Q: A lysine lies within a largely helical patch on a DUF1330 domain-containing protein from Alphaproteobacteria, the target of this antibody Fv.
The target sequence is: MVVYVVGQARVNEADGFKKYSETVAGLAEKFGGKLIAAGSSEKKVVIEGEQFADGKVVIFQYPSMEAYQEYVASAKYQEGKAHRINSGSLDVCVIPSVD
The starting Fv is: VH: QVQLVQSGPEVKKPGTSMKISCKASGFNFTTAIIQWVRQARGQRLEWIGWIFPLAGGVNYAQKFQERVTITRDMSTSTAYMELSSLRSEDTAVYYCAAQPNSNSMDEYWGQGTLVTVSS VL: DIQMTQSPSSLSASVGDRVTITCRASQSVSYVLNWYQQKPGRAPKLLIYAAKYLQSGVPSRFSGSGSGTDFTLTISSLQPEDFATYYCQQSYDTPLTFGQGTKLEIK

Predicted starting complex, target first:
């Protein structure tokens, strides 16, 4: 069952987050992930509430929860996460398609 | 308070099976990765495999593939590792370990379970 | 399987000494290398992840370096509580594998 992965990134220190981004560039596609939507803090429009005020939001589609879990467990993703962990935050949830 | 609490020591005869529980509390079990590692006396740590509780997906070291089963119970936040066709060389301390899916690289270990295989 | 080889297998040192332990992988593991401390009768404790990042609550006298195949754990000023066995561990590829360990004894 297709799933959607919604992430919000907040960058506090640019160098670590840049290294994260470089490490994971192109990685999602190897696990069937596809970028569906992206909104920088300048481009996204916040309609209500404060939780989305200052982050970049991305939405990926994956062919299954297992495919997403394999992406997260991959060595390259874990290397990337280690680079960003002290340079900002990433909030992520996974939701099923409504088919 | 994150905790991983394992079941108690076991003494088993060769050819039988053993099953160890690992009960998690203080973190989101569903989204974590739960691993199993063993250590025979005087030997290095040896990875057995892991489970992703949410989807139930497993990955086993090839050495154990034919004999190991890792499962979980979502309602009790408990992971299980079962090893069949036990041999004397399976005598070891068995650990579960977890990395919660969080904005940290924190890792937590159970207290270990001694399994002794002898005739 | 990626083999991990530590050096030395054991060493003795005095309080205040600088201690260096090395780890070599049989093939590149990029930065995906952890260091663990284990005291007798206890579970391993993660000290360093991704070759160089200190785990929360670990004293700053511990540091890690390296990438690819060659890695180093350093204790800058040895304390009495640092006697233990230290393991490197790669998580680059399955099966995850550990070094044979380095036993650190305090003189």
């Amino acid at each position: 069952m297709v799933v959607y992965v919604v992430g919000q990134a907040r960058v506090n220190e640019a160098d670590g987050f840049k290294k994260y981004s470089e490490t994971v560039a192109g990685l999602a596609e190897k696990f069937g992930g596809k970028l569906i939507a992206a909104g920088s803090s300048e481009k996204k429009v916040v309609i209500e509430g404060e939780q989305f005020a200052d982050g970049k939001v991305v939405i990926f589609q994956y062919p299954s929860m297992e495919a997403y879990q394999e992406y997260v467990a991959s060595a390259k993703y874990q290397e990337g996460k280690a680079h960003r962990i002290n340079s900002g935050s990433l909030d992520v949830c996974v939701i099923p398609s409504v088919d | 308070q994150v905790q991983l609490v394992q079941s108690g020591p076991e003494v088993k005869k060769p050819g039988t099976s053993m099953k160890i529980s690992c009960k998690a509390s203080g973190f989101n079990f569903t989204t974590a990765i739960i691993q199993w590692v063993r250590q025979a006396r005087g030997q290095r740590l040896e990875w057995i495999g892991w489970i992703f509780p949410l989807a139930g997906g497993v990955n086993y070291a090839q050495k154990f593939q034919e004999r190991v089963t890792i499962t979980r119970d979502m309602s009790t936040s408990t992971a299980y590792m079962e090893l069949s066709s036990l041999r004397s060389e399976d005598t070891a301390v068995y650990y579960c370990a977890a990395q919660p899916n969080s904005n940290s690289m924190d890792e937590y270990w159970g207290q270990g379970t001694l399994v002794t295989v002898s005739s | 399987d990626i083999q991990m080889t530590q050096s030395p297998s054991s060493l003795s040192a005095s309080v205040g000494d600088r201690v260096t332990i090395t780890c070599r992988a049989s093939q590149s593991v990029s930065y995906v290398l952890n260091w663990y401390q284990q005291k007798p009768g206890r579970a391993p404790k993660l000290l360093i992840y991704a070759a160089k990042y200190l785990q929360s609550g670990v004293p700053s006298r511990f540091s890690g370096s390296g990438s690819g195949t060659d890695f180093t754990l350093t204790i800058s000023s040895l304390q009495p509580e640092d006697f233990a066995t230290y393991y490197c561990q790669q998580s680059y590829d399955t099966p995850l594998t550990f070094g044979q360990g380095t036993k650190l004894e305090i003189k």
How should its designs be read?

A: Every structure and binding outcome here is a computed prediction, not a measurement. Numbering is sequential along each chain. Residues marked VH or VL belong to the antibody, and all others to the target. Each design is built on and compared with the incumbent, the best so far.

Q: The first design combines VH A55G and VL Y49E. VH Ala55 grazes Met65 and Gln69, and VL Tyr49 rests against Ala82. What happens?

A: The pair is predicted to weaken binding. No reliable pose emerges, so neither substitution can be singled out.

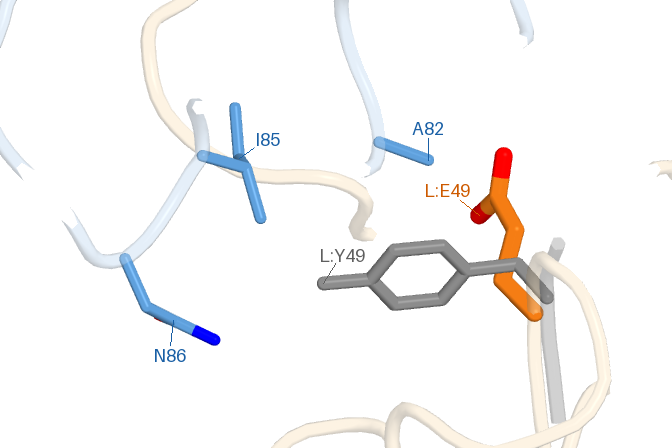
VL Y49E is shown with Ala82, Ile85 and Asn86, the old side chain in gray, the new in orange and target residues in blue. Each close-up shows one of several predicted models, with close polar atoms joined by dashes; only those that persist from model to model count as bonds in the text.

Q: What about VH G57L, where the CDR-H2 glycine makes no lasting target contact?

A: It underperforms in silico. The antibody's placement is uncertain, leaving no contacts to explain why.

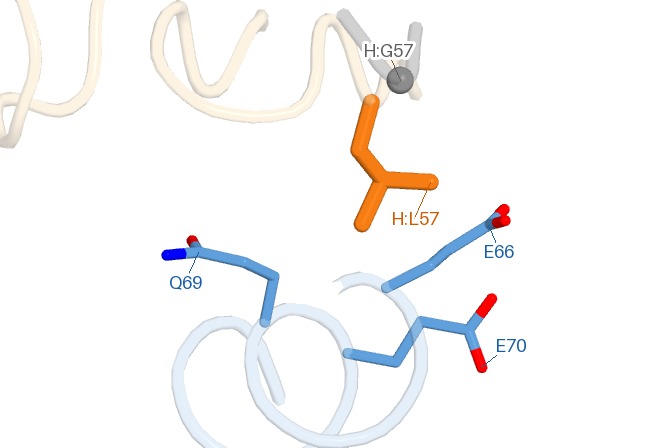
VH G57L is shown with Glu66, Gln69 and Glu70.

Q: And VH G57L with VL Y53H? VL Tyr53 lies against Ala82 and His83, hydrogen-bonding to the latter.

A: This is computed to be unfavorable. The pose is again unresolved, and the histidine's own effect is unclear.

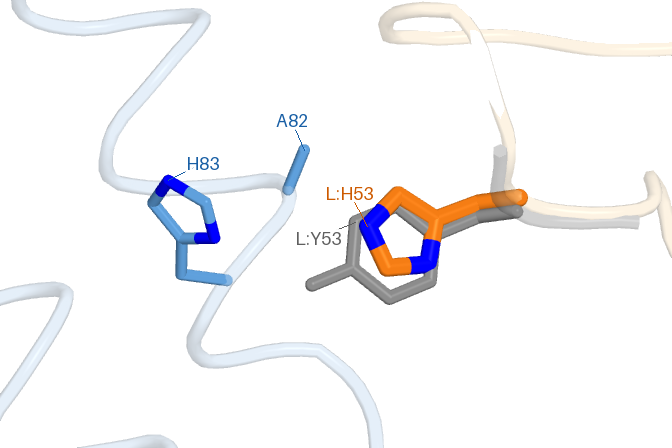
VL Y53H is shown with Ala82 and His83.

Q: Next come VH S102Y, VH M105F and VL Y31I. In CDR-H3, VH Ser102 makes a backbone hydrogen bond to Lys81, and VH Met105 touches Lys81 and Ile85. VL Tyr31 meets Glu79.

A: Together they are predicted to strengthen binding greatly, and all three enter the incumbent. The pose shifts. VH Tyr102 keeps the backbone bond, lies against Met65, Tyr68, Gln69 and Val72, and hydrogen-bonds to Gln69. VH Phe105 covers Lys81, Ala82 and Ile85, while VL Ile31 meets Ala82 and His83. VH Asn103 trades its bond to the Leu90 backbone for one to Tyr77, and VL Tyr49 and Tyr53 leave Ala82. The rings probably bury more nonpolar surface, though the credit belongs to the group.

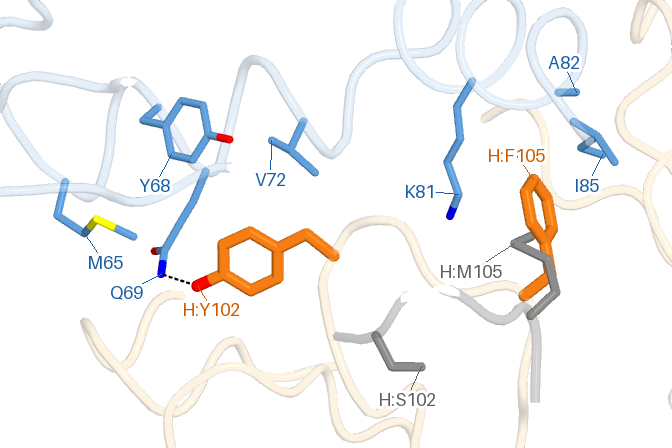
VH S102Y and M105F are shown with Met65, Tyr68, Gln69, Val72, Lys81, Ala82 and Ile85, the old binder overlaid on the new pose.

Q: How does VH Q99V fare? The glutamine only brushes Lys81.

A: It is predicted to be tolerated, with essentially no change, and the incumbent stays. The valine has no persistent target contact, suggesting that the glancing touch matters little.

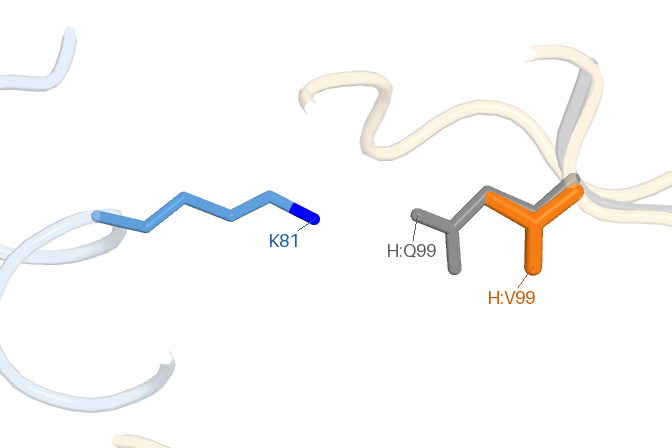
VH Q99V is shown with Lys81.

Q: Consider VH L54I, VH Y102T and VL K52S. VH Leu54 touches Met65, VH Tyr102 spans Met65, Tyr68, Gln69 and Val72, and VL Lys52 has no stable partner.

A: The combination is predicted to destabilize the complex. VH Ile54 still reaches Met65 and VL Ser52 remains unengaged, but VH Thr102 keeps only the backbone bond to Lys81. The pose moves, and VH Asn103 returns from Tyr77 to Leu90. Losing the ring's broad contact is the likeliest cause, although it is not isolated.

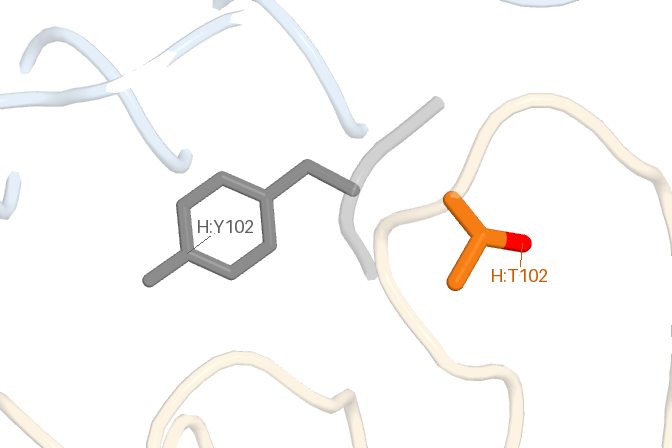
VH Y102T is shown with the old binder overlaid on the new pose and no target residue near enough to draw.

Q: What of VH A55L, VL Y92V and VL D93F? VH Ala55 now touches Met65 and Glu66, and both VL residues, in CDR-L3, contact Ala75.

A: These are predicted to be severely damaging. Without a dependable model of the complex, the cause could lie in either loop.

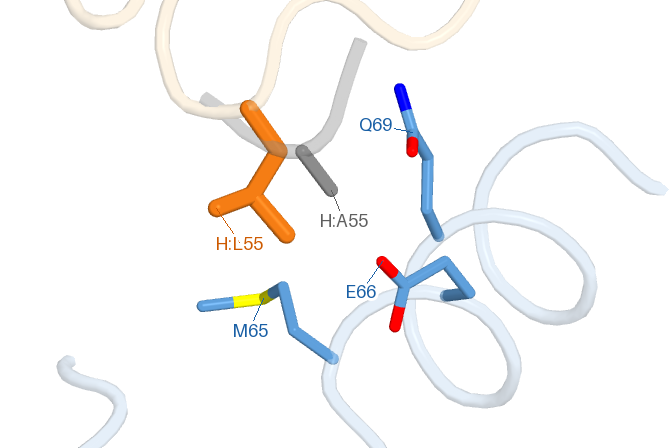
VH A55L is shown with Met65, Glu66 and Gln69.

Q: And VH A55N alone, replacing that same alanine beside Met65 and Glu66?

A: It is predicted to stabilize the complex and joins the incumbent. The asparagine hydrogen-bonds to Glu66 and Gln69, while VH Phe52 loses contact with Ala73. A short amide seems to suit these polar neighbors, offering bonds that alanine, glycine and leucine side chains cannot.

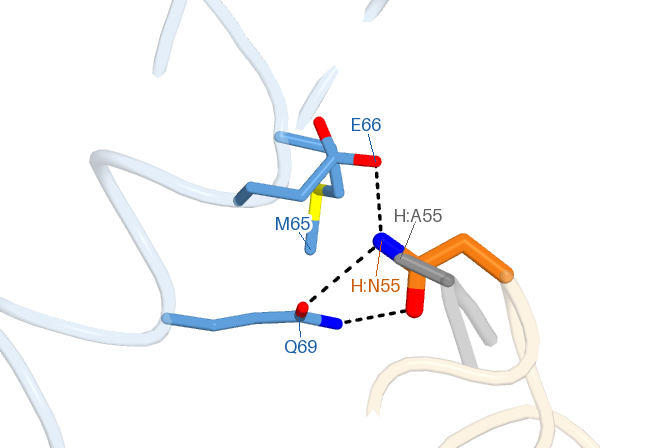
VH A55N is shown with Met65, Glu66 and Gln69.

Q: Take VH L54D, VH F105Q and VL S30N. VH Leu54 sits on Met65, VH Phe105 on Lys81 and Ile85, and VL Ser30 touches and hydrogen-bonds to Glu79.

A: This design underperforms badly in silico and yields no trustworthy pose. Putting polar groups at two hydrophobic contacts may be responsible, but the VL substitution could also contribute.

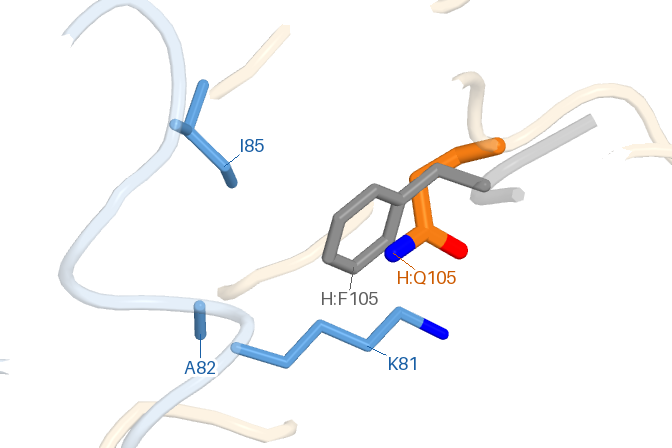
VH F105Q is shown with Lys81, Ala82 and Ile85, the variant overlaid on the earlier design's pose.

Q: What if those VH contacts, with Met65 and with Lys81 and Ile85, change through L54F and F105S?

A: Binding is predicted to weaken. VH Phe54 keeps Met65, but VH Ser105 loses hold of the target, despite new contacts from VL Tyr49 and His53's predecessor position, VL Tyr53, to Asn86. Serine is probably too small to cover Ile85 and the lysine's hydrocarbon stem, though the two effects are not separated.

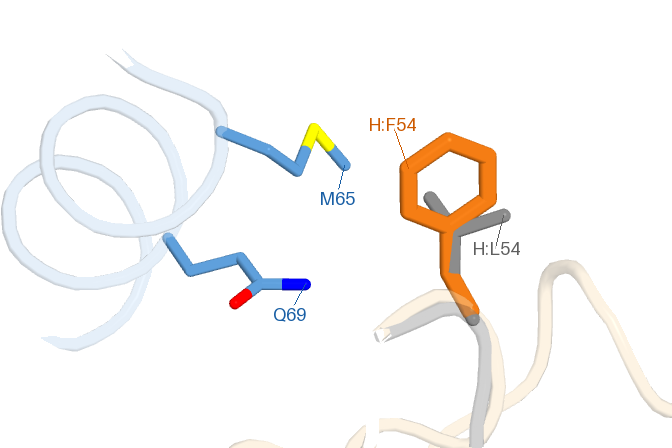
VH L54F is shown with Met65 and Gln69.

Q: How about VL Y92K, where the tyrosine leans on Ala75?

A: It is computed to be unfavorable. Lysine still touches Ala75, so the contacts alone do not explain this. A flat ring may cover that spot better than a flexible chain.

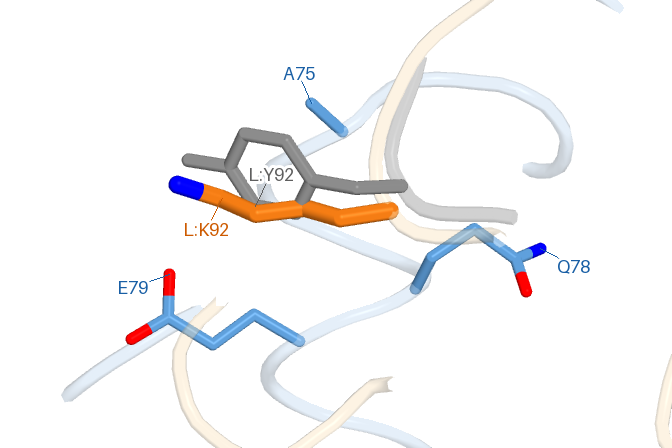
VL Y92K is shown with Ala75, Gln78 and Glu79.

Q: And VL S30A with VL Y92M? The serine bonds to Glu79, and the tyrosine meets Ala75.

A: The pair underperforms in silico. VL Ala30 touches Glu79 without the hydrogen bond, and VL Met92 reaches Ala75 and Glu79. Losing either the hydroxyl or the ring could account for it.

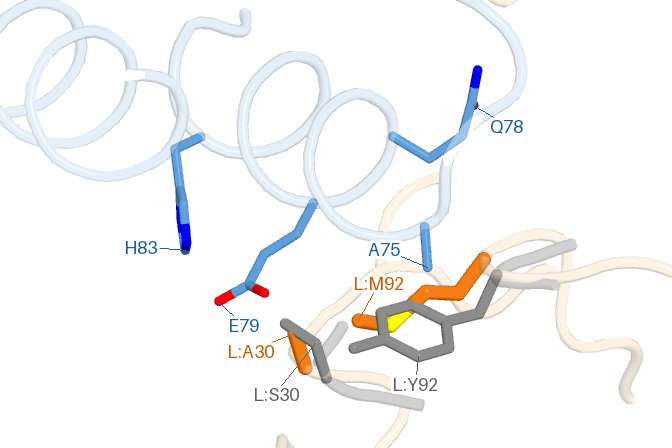
VL Y92M and S30A are shown with Ala75, Gln78, Glu79 and His83.

Q: What do VH G57L and VL Y53H do on the present incumbent? VH Gly57 has no lasting contact, and VL Tyr53 now rests on Ile85.

A: Here they are predicted to be advantageous, and both are carried forward. VH Leu57 lies against Glu66 and Gln69, while VL His53 retains Ile85. The same pair underperforms on the starting design, so context matters. The shifted pose may let leucine reach the helix, and VL Tyr53 no longer has a His83 bond to lose.

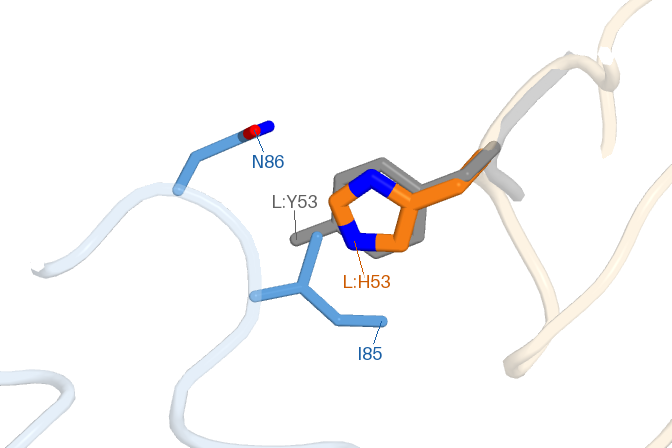
VL Y53H is shown with Ile85 and Asn86.

Q: What about VH F52I, L54Q and N103A? VH Phe52 touches Gln69, VH Leu54 touches Met65, and VH Asn103 hydrogen-bonds to Tyr77 and Arg84.

A: They are predicted to destabilize the complex greatly. No convincing pose forms. Alanine cannot make those side-chain bonds, but the two CDR-H2 substitutions may matter as much.

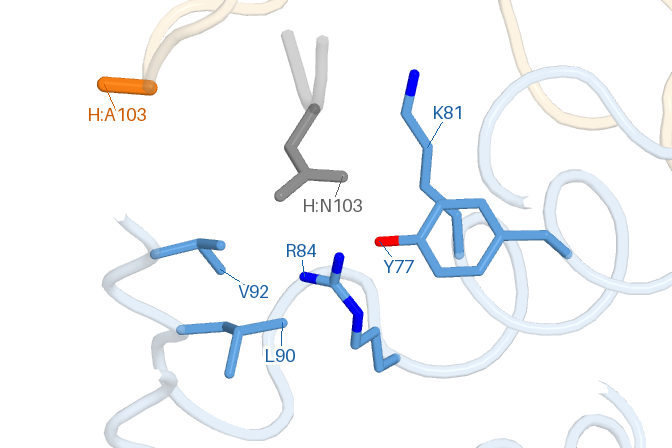
VH N103A is shown with Tyr77, Lys81, Arg84, Leu90 and Val92, the variant overlaid on the earlier design's pose.

Q: And VH F52Y, VH Y102M and VL Y92E? The old residues contact Gln69, the patch from Met65 to Val72 plus Lys81, and Ala75, respectively.

A: This is computed to be strongly unfavorable, with the binding mode left uncertain. Removing two interface tyrosines is a plausible cause, though no substitution is isolated.

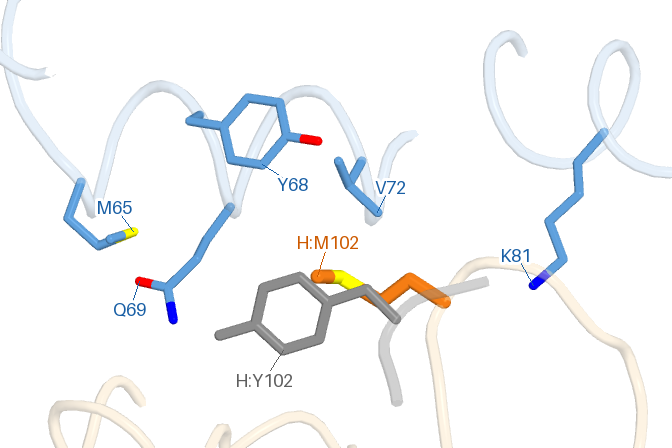
VH Y102M is shown with Met65, Tyr68, Gln69, Val72 and Lys81.

Q: Which design is best overall?

A: The one carrying VH A55N, G57L, S102Y and M105F with VL Y31I and Y53H. It far outperforms the start in silico, and its modelled interface is confident.
Its sequence is: VH: QVQLVQSGPEVKKPGTSMKISCKASGFNFTTAIIQWVRQARGQRLEWIGWIFPLNGLVNYAQKFQERVTITRDMSTSTAYMELSSLRSEDTAVYYCAAQPNYNSFDEYWGQGTLVTVSS VL: DIQMTQSPSSLSASVGDRVTITCRASQSVSIVLNWYQQKPGRAPKLLIYAAKHLQSGVPSRFSGSGSGTDFTLTISSLQPEDFATYYCQQSYDTPLTFGQGTKLEIK

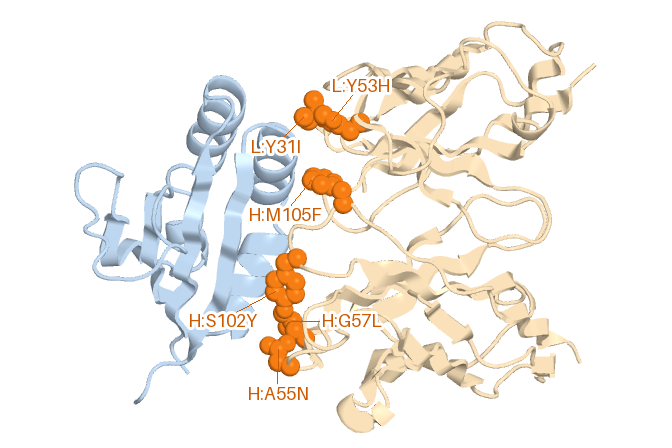
The whole final complex is shown with the target pale blue, the binder pale orange and side chains that differ from the start as orange spheres.

Q: What does this target want from a binder?

A: The predictions favor an aromatic CDR-H3: tyrosine at VH 102 across Met65, Tyr68, Gln69 and Val72, and phenylalanine at VH 105 over Lys81 and Ile85. Between them, VH Asn103 bonds to Tyr77 and Arg84, and backbone bonds hold Lys81.

In CDR-H2, they favor a short amide at VH 55 for Glu66 and Gln69, amid hydrophobic residues at VH 50, 52, 54 and, in the later background, 57. In VL, the favored arrangement has Ser30 bonding to Glu79, Ile31 against Ala82 and His83, Tyr49 and His53 on Ile85, and Tyr92 on Ala75.

They disfavor lysine at VL 92, and designs that remove the rings at VH 102 or 105, make VH 54 polar, or drop the bonds from VH Asn103 or VL Ser30. Apart from the lysine, those warnings rest on combined substitutions and are less certain position by position.